# Mutating a nanobody against a Streptomyces DUF6257 protein

The starting design is a 118-residue nanobody lying across the helices of its target, a DUF6257 family protein from Streptomyces. Both chains are numbered sequentially, without an antibody numbering scheme.

Target: MGAPVPAKPEPQLTASEKTKAAWLIARMAKRAVAGPEVDQSDLERKLDRLLDAARKREAEAQSLR

Starting design: QVQLVESGGGLVQAGGSLRLSCVVSGSIGSYYTMGWYRQAPGKQRELVAAITNAGTTNYVDSVKGRFTISKDNAKKTVYLQMNSLKPEDTADYFCNLRGFSGSRENVWGQGTQVTVSS

The two are predicted to dock like this:
Amino acid sequence: MGAPVPAKPEPQLTASEKTKAAWLIARMAKRAVAGPEVDQSDLERKLDRLLDAARKREAEAQSLR
Amino acid sequence: QVQLVESGGGLVQAGGSLRLSCVVSGSIGSYYTMGWYRQAPGKQRELVAAITNAGTTNYVDSVKGRFTISKDNAKKTVYLQMNSLKPEDTADYFCNLRGFSGSRENVWGQGTQVTVSS
Repeated sequence: MGAPVPAKPEPQLTASEKTKAAWLIARMAKRAVAGPEVDQSDLERKLDRLLDAARKREAEAQSLR
Repeated sequence: QVQLVESGGGLVQAGGSLRLSCVVSGSIGSYYTMGWYRQAPGKQRELVAAITNAGTTNYVDSVKGRFTISKDNAKKTVYLQMNSLKPEDTADYFCNLRGFSGSRENVWGQGTQVTVSS
């Protein structure tokens, strides 16, 4: 089995999750004023966690059907 | 693969206007930032303006009130309207995309030169 691991699917977000994602992405865009090499890792981790939580919620909802 | 192609650069007199375009080819996710950066000879590349998927904009202080970043989702294009140009705006201008859906993407275009003569 040599197939590459596929990229994570894009989850559908709730209204609350969309608001949080928009805040994080807006903060990253504002921080970019300091330069293209500015450290964004804290914001990127928060966004990753939010997206992963949405994926888990979708998986749990699908299994309950 | 995502690619960015800039256009619209050129030579313009001080006080003039130019509009840069950045066309995105390929598939992008729903969550991203795009921006225009510039680099003058002997200087580091700096942000000019950024726009998020939600439409939130940010500008460096030196261009506020003169430059406007915008997007057209149907055309997958981001624009930089540059008004009241100054010789200090002379630089190579680059489009950037940072994507956050699925895999991390950080894509740059090849640049378009803007030269403002006095």

In CDR1, Ser30 hydrogen-bonds to target Glu10, Tyr31 rests against target Glu10, Leu13, Ile25 and Leu51, and Thr33 meets target Ala29. In CDR2, Thr52 lies on target Ile25 and Asn58 on target Lys30. CDR3 sets Phe100 against target Met28 and Leu47 and Ser101 against target Glu10, while Arg98 and Arg104 form salt bridges with target Glu44 and Asp48, respectively. The framework covers target Ala32, Val33 and Pro36.

All structures and outcomes here are a model's predictions, plausible but untested by experiment. Each mutant is made from the running best, initially the starting design, and compared with it.

## Ser30→Arg/Arg98→Tyr/Gly102→Asp

Consider Ser30→Arg/Arg98→Tyr/Gly102→Asp, which tends to worsen predicted binding. The model cannot place this mutant reliably, so only the old contacts can guide us. The mutations remove the serine hydroxyl that bonds to target Glu10 and the charge that pairs with target Glu44. They also add a side chain where Gly102 skims target Lys8 and Arg55. Any of these could be responsible, and the starting design stays.

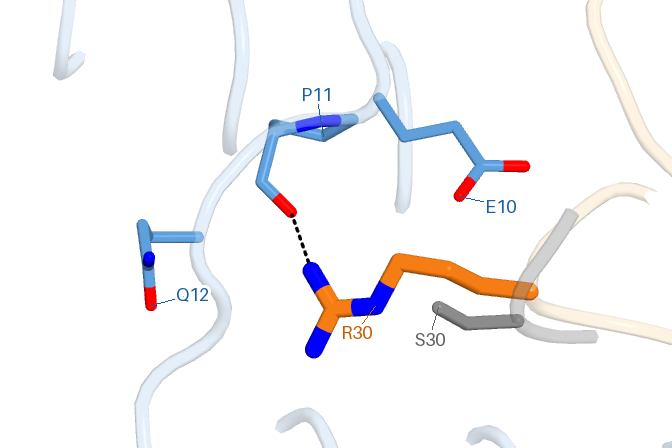
Ser30→Arg near target Glu10, Pro11 and Gln12, with the old side chain gray, the new one orange and the target's residues blue. Here and below, any dashes link polar atoms that lie close in one sampled model; only those that persist from model to model count as bonds in the text.

## Tyr31→Asp

Per the model, Tyr31→Asp probably lowers affinity for the target sharply. No dependable pose emerges, and the mutant is dropped. The tyrosine ring in CDR1 covers a mostly hydrophobic patch formed by target Leu13, Ile25 and Leu51, with Glu10 alongside. Aspartate probably fails there because it is short, costly to strip of water and repelled by the glutamate.

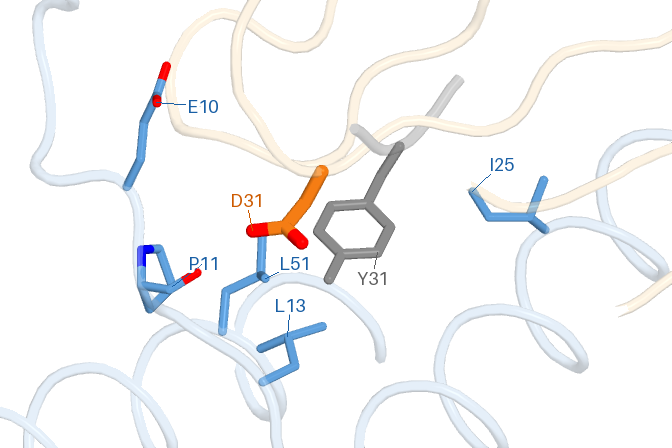
Tyr31→Asp with target Glu10, Leu13, Ile25 and Leu51.

## Ser30→Gln/Thr33→Pro/Ala50→Thr

Once Ser30→Gln/Thr33→Pro/Ala50→Thr is made, the binder is expected to grip the target far more loosely than the running best does. Its position becomes uncertain. Beforehand, Ser30 bonds to target Glu10, Thr33 rests on target Ala29, and Ala50 just reaches that same alanine. Proline might distort the end of CDR1, but we cannot separate its effect from the others. None of the mutations is kept.

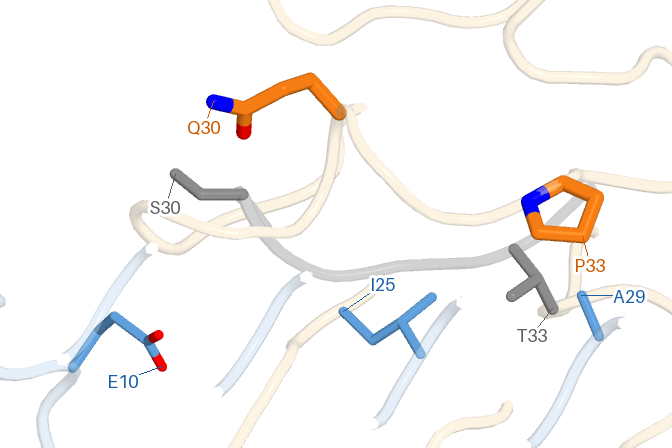
Thr33→Pro and Ser30→Gln with target Glu10, Ile25 and Ala29.

## Tyr31→Leu

Tyr31→Leu is likely an improvement in predicted binding. Where tyrosine spreads over target Glu10, Leu13, Ile25 and Leu51, leucine settles against the helical residues Ala21 and Ile25. The binder's Phe100 also gains contact with target Ile25.

Notice that a broader footprint need not be better. Together with the aspartate result, this suggests that the site favors a purely nonpolar side chain. The mutant becomes the running best.

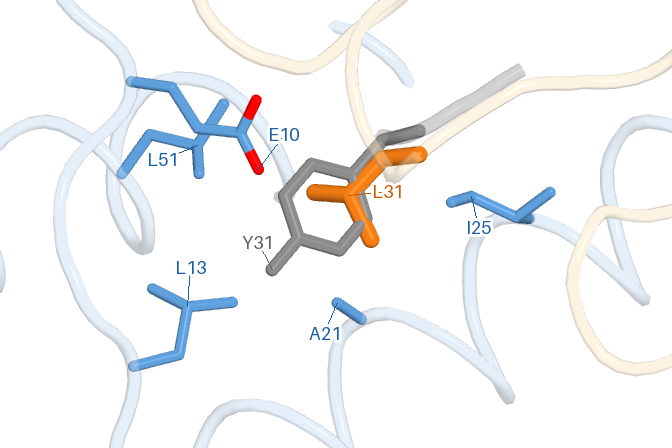
Tyr31→Leu among target Glu10, Leu13, Ala21, Ile25 and Leu51.

## Ser101→Arg

The predicted consequence of Ser101→Arg is weakened binding. In the running best, this CDR3 serine lies against target Glu10, and its backbone hydrogen-bonds to target Arg55. Arginine keeps the Glu10 contact without forming a salt bridge, and the backbone bond disappears, although the binder's Arg104 gains contact with target Glu44. A long, positive side chain may sit poorly so near the target's own arginine. Serine stays.

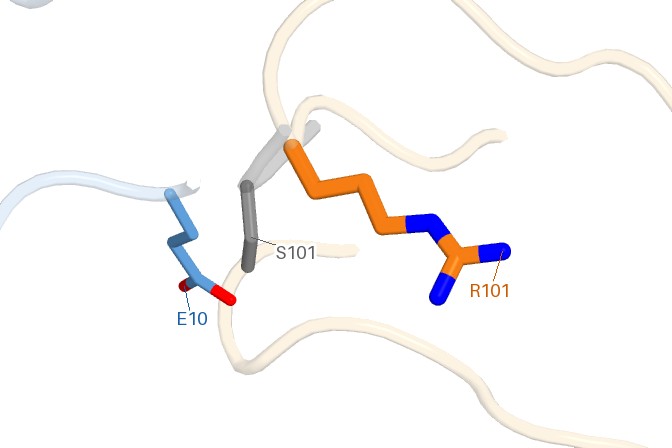
Ser101→Arg beside target Glu10.

## Tyr32→Ala

The Tyr32→Ala change seems to hurt badly in the model, which no longer settles on a pose. Tyr32 only grazes target Ile25, so direct contacts do not explain the loss. Its ring may instead support the shape of CDR1 and position its neighbors. The tyrosine is retained.

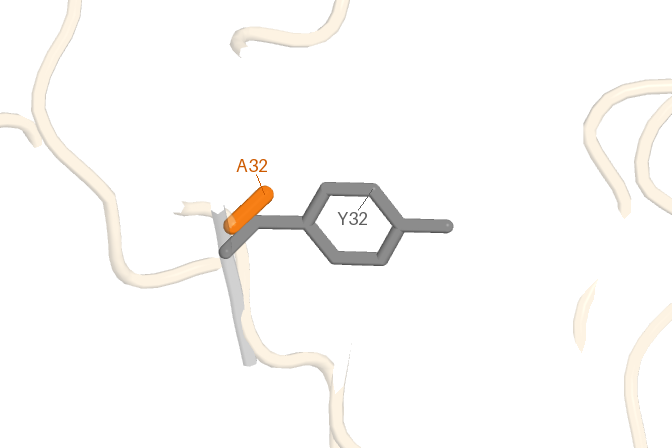
Tyr32→Ala laid onto the earlier design's pose, with no target residue close enough to be drawn.

## Asn53→Leu/Ser103→Val/Arg104→Lys

Consider Asn53→Leu/Ser103→Val/Arg104→Lys, which tends to worsen modelled binding greatly. In CDR2, Asn53 brushes target Ile25, whereas leucine finds no lasting partner. In CDR3, Ser103 lies against target Ala7, whereas valine only skims target Val5 and Pro6. Lys104 preserves the salt bridge to target Asp48, and the binder's Arg98 picks up its bridge to target Glu44.

Leaving new hydrophobic groups with little to cover may be costly, but these modest contact changes hardly account for so large a decline. The mutant is set aside.

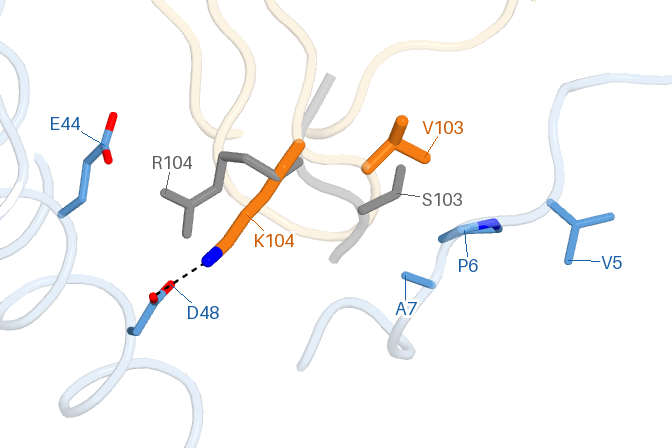
Arg104→Lys and Ser103→Val with target Val5, Pro6, Ala7, Glu44 and Asp48.

## Ala50→Glu

Per the model, Ala50→Glu probably lowers affinity for the target. Glutamate turns this CDR2 position's faint contact with target Ala29 into real packing, while the binder's Thr56 loses target Ala26. A methyl group offers a carboxylate no compensation for lost water, so the charge probably costs more than the contact earns. Alanine stays.

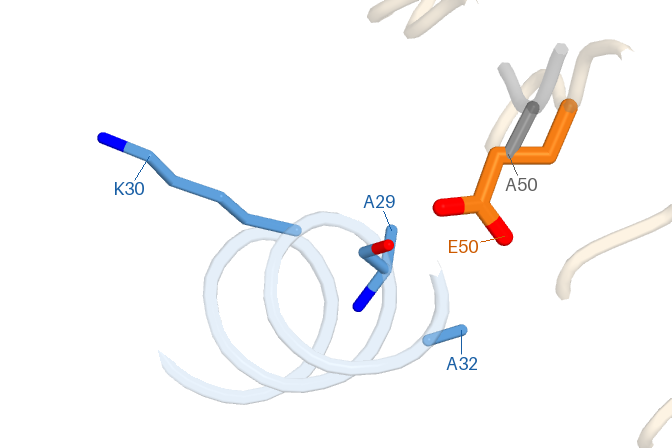
Ala50→Glu near target Ala29, Lys30 and Ala32.

## Ser30→Arg/Thr52→Met/Gly102→Trp

Once Ser30→Arg/Thr52→Met/Gly102→Trp is made, the binder should, by prediction, hold the target much more loosely than the running best does. No trustworthy pose is found. Every mutation adds bulk: at Ser30's bonds to target Glu10, at Thr52's contact with target Ile25, and where Gly102 passes target Lys8 and Arg55. Crowding is plausible, though we cannot say where. The running best is unchanged.

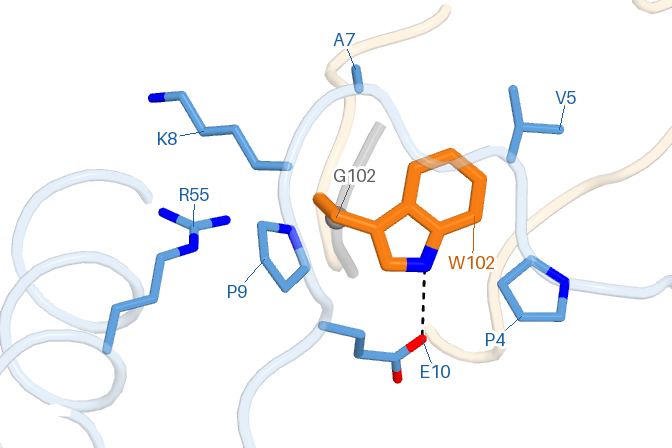
Gly102→Trp near target Pro4, Val5, Ala7, Lys8, Pro9, Glu10 and Arg55.

## Thr52→Phe

Thr52→Phe is likely a major setback for predicted binding. Threonine fits against target Ile25, but with phenylalanine the model cannot seat the binder convincingly. This part of CDR2 probably lies too close to the helix to admit a ring. The earlier methionine mutant is consistent with that reading, although it carries other mutations. Threonine is kept.

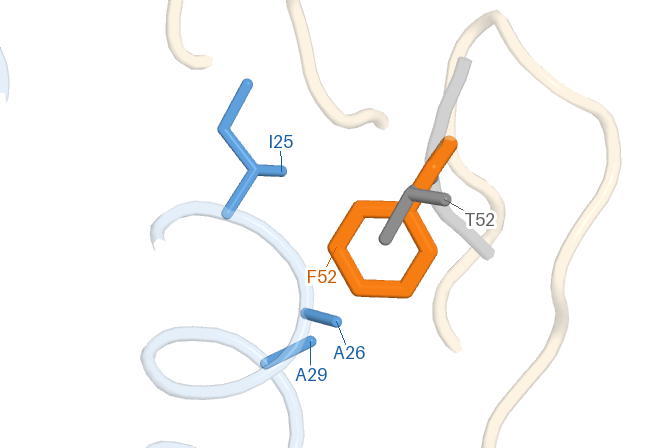
Thr52→Phe against target Ile25, Ala26 and Ala29.

## Ser101→Gly

The expected consequence of Ser101→Gly is preserved binding. Glycine gives up the contact with target Glu10 but keeps the backbone hydrogen bond to target Arg55. Elsewhere, the binder's Tyr37 loses target Pro36. Compare this with arginine: position 101 appears to tolerate losing its side chain better than gaining a large, charged one. With no clear gain, serine remains.

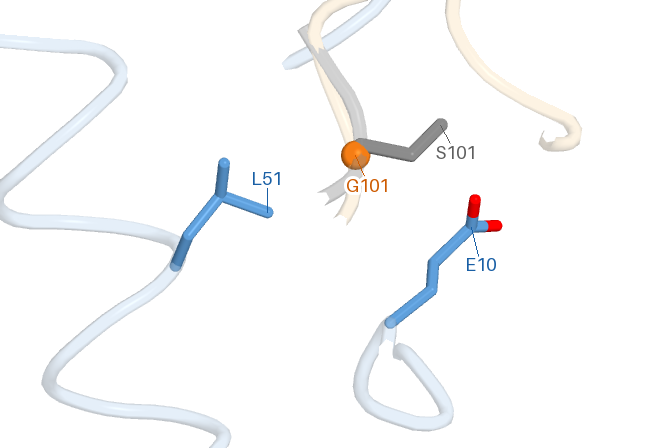
Ser101→Gly with target Glu10 and Leu51.

## Asn58→Lys

The Asn58→Lys change seems to help modelled binding. Asparagine at this CDR2 position rests on target Lys30, while lysine lies along both Ala29 and Lys30. The binder's Tyr37 again loses target Pro36.

Putting one lysine beside another may look unfavorable, but most of the side chain is hydrocarbon. That stem can plausibly cover the helix while the charged tip stays in water. The running best now carries Leu31 and Lys58.

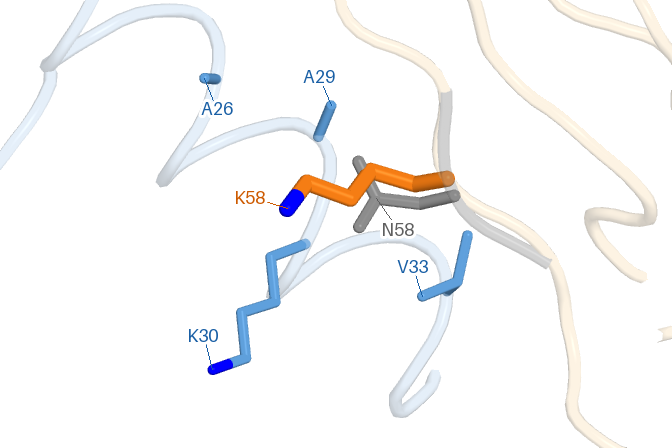
Asn58→Lys along target Ala26, Ala29, Lys30 and Val33.

## Leu31→Tyr/Lys58→Ser/Phe100→Leu

Consider Leu31→Tyr/Lys58→Ser/Phe100→Leu, which tends to weaken computed binding. Tyr31 keeps target Ile25 and reaches back to Glu10 and Leu13. Ser58 trades lysine's packing for a hydrogen bond to the backbone of target Ala29. Leu100 covers target Ile25, Met28 and Leu47, just as phenylalanine does.

Elsewhere, the binder's Tyr37 and Arg98 engage target Pro36, and Ser101 exchanges its Glu10 packing and Arg55 bond for a hydrogen bond to target Glu10. Removing the two earlier beneficial residues probably explains the decline, though no mutation is isolated here. The mutant is not adopted.

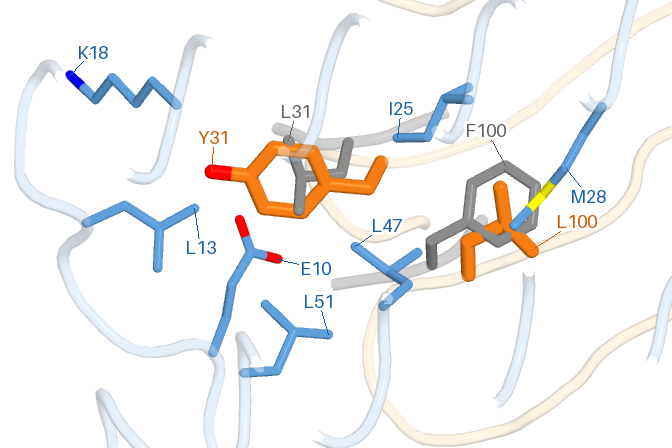
Phe100→Leu and Leu31→Tyr with target Glu10, Leu13, Ile25, Met28, Leu47 and Leu51.

## Thr33→Leu

Per the model, Thr33→Leu probably boosts affinity for the target. In the running best, this CDR1 threonine makes only glancing contact with target Ile25 and Ala29. Leucine sits firmly on target Met28 and Ala29, apparently filling a nonpolar space that threonine leaves open. The framework's Tyr37 and Trp108 both regain target Pro36, while the binder's Thr56 loses target Ala26. Leu33 joins the running best.

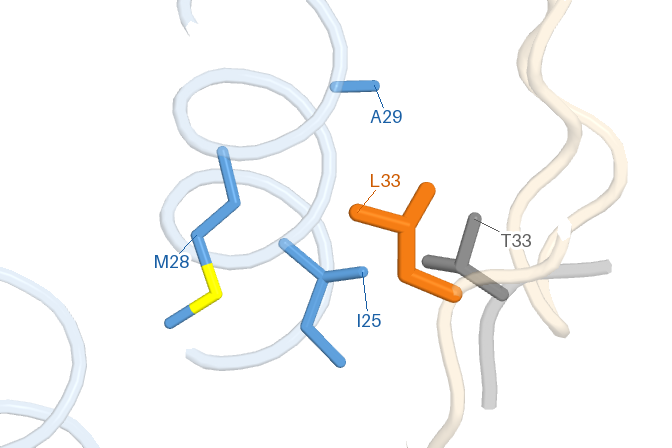
Thr33→Leu with target Ile25, Met28 and Ala29.

## Thr56→Ser/Phe100→Leu/Arg104→Lys

Once Thr56→Ser/Phe100→Leu/Arg104→Lys is made, the binder is predicted to grip the target more tightly than the running best does. Ser56, like threonine, only brushes target Ala26. Leu100 keeps phenylalanine's contacts with target Ile25, Met28 and Leu47 and adds Glu44. Lys104 gives up arginine's packing and salt bridge with target Glu44 but holds the bridge to Asp48.

The binder's Leu31 shifts from target Ala21 to Leu47, and its Lys58 reaches target Val33. Ser101 hydrogen-bonds to target Glu10 and releases Arg55. The interface may simply fit together better, but no single mutation can take the credit: Leu100 and Lys104 each also appear in a weaker mutant. All three are carried forward.

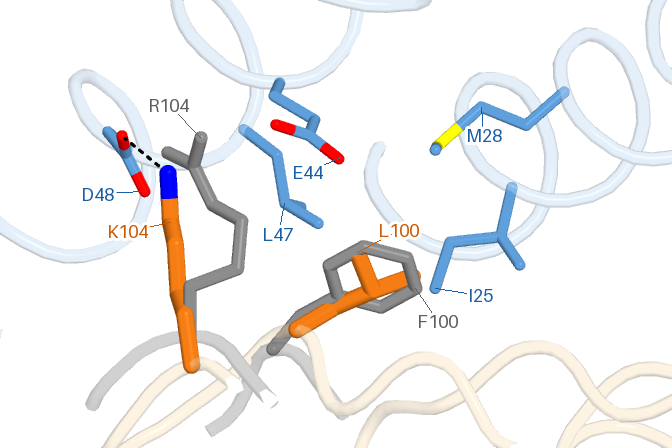
Phe100→Leu and Arg104→Lys with target Ile25, Met28, Glu44, Leu47 and Asp48.

## Leu31→Phe

Leu31→Phe is likely a wash for predicted binding. Phenylalanine keeps target Ile25 and Leu51 and swaps Leu47 for Leu13, while the binder's Ser30 loses its side-chain hydrogen bond to target Glu10. The patch evidently accepts an aromatic ring. Tyrosine's earlier disadvantage may therefore lie in its hydroxyl, although that comparison uses a different background. Leucine stays.

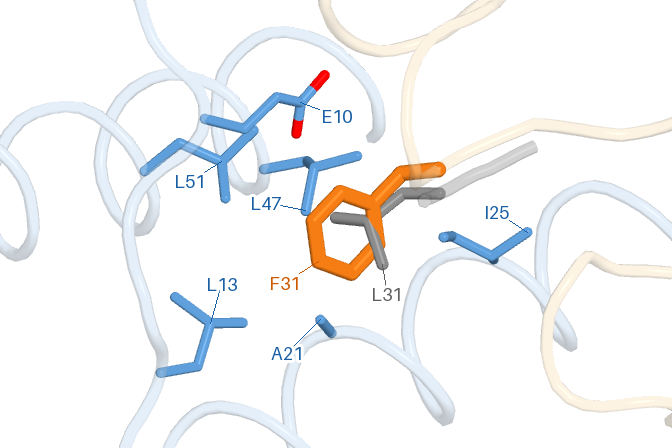
Leu31→Phe among target Glu10, Leu13, Ala21, Ile25, Leu47 and Leu51.

## The resulting design

The best design overall carries Tyr31→Leu/Thr33→Leu/Thr56→Ser/Asn58→Lys/Phe100→Leu/Arg104→Lys. It is predicted to bind far better than the starting design, and the model is confident of its interface.

Final design: QVQLVESGGGLVQAGGSLRLSCVVSGSIGSLYLMGWYRQAPGKQRELVAAITNAGSTKYVDSVKGRFTISKDNAKKTVYLQMNSLKPEDTADYFCNLRGLSGSKENVWGQGTQVTVSS

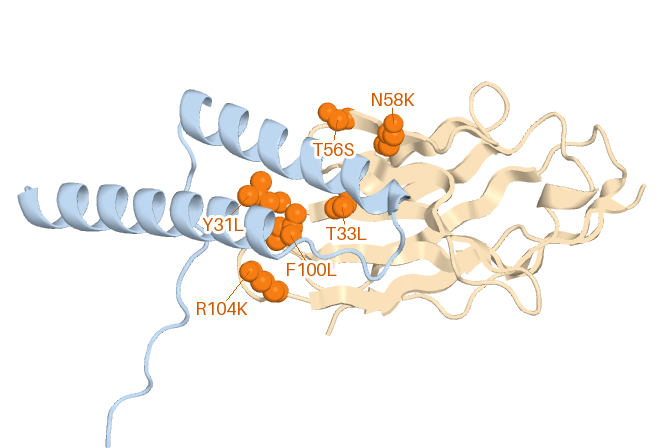
The whole final complex, with the target pale blue, the binder pale orange and the side chains that differ from the start as orange spheres.

## What this target wants from a binder

The predictions favor nonpolar coverage of the helical surface formed by target Ile25, Met28, Ala29, Leu47 and Leu51. On the binder, that means leucine or phenylalanine at 31, leucine at 33 and a hydrophobic residue at 100. A long side chain such as lysine at 58 extends the coverage toward target Lys30 and Val33, and the framework's Tyr37, Leu47, Val60 and Trp108 continue it over target Ala32, Val33 and Pro36.

Around this core, the favored design places polar partners on the target's acids. Ser30 and Ser101 hydrogen-bond to target Glu10, Arg98 pairs with target Glu44, and a positive residue at 104 pairs with target Asp48.

The predictions argue against acidic residues at binder positions 31 and 50, a bulky ring at 52 and arginine at 101. They also favor keeping Tyr32, however little of the target it touches. Replacements for Ser30 and Gly102 appear only in combined mutants, all predicted to bind more weakly, so preserving those residues is the cautious choice.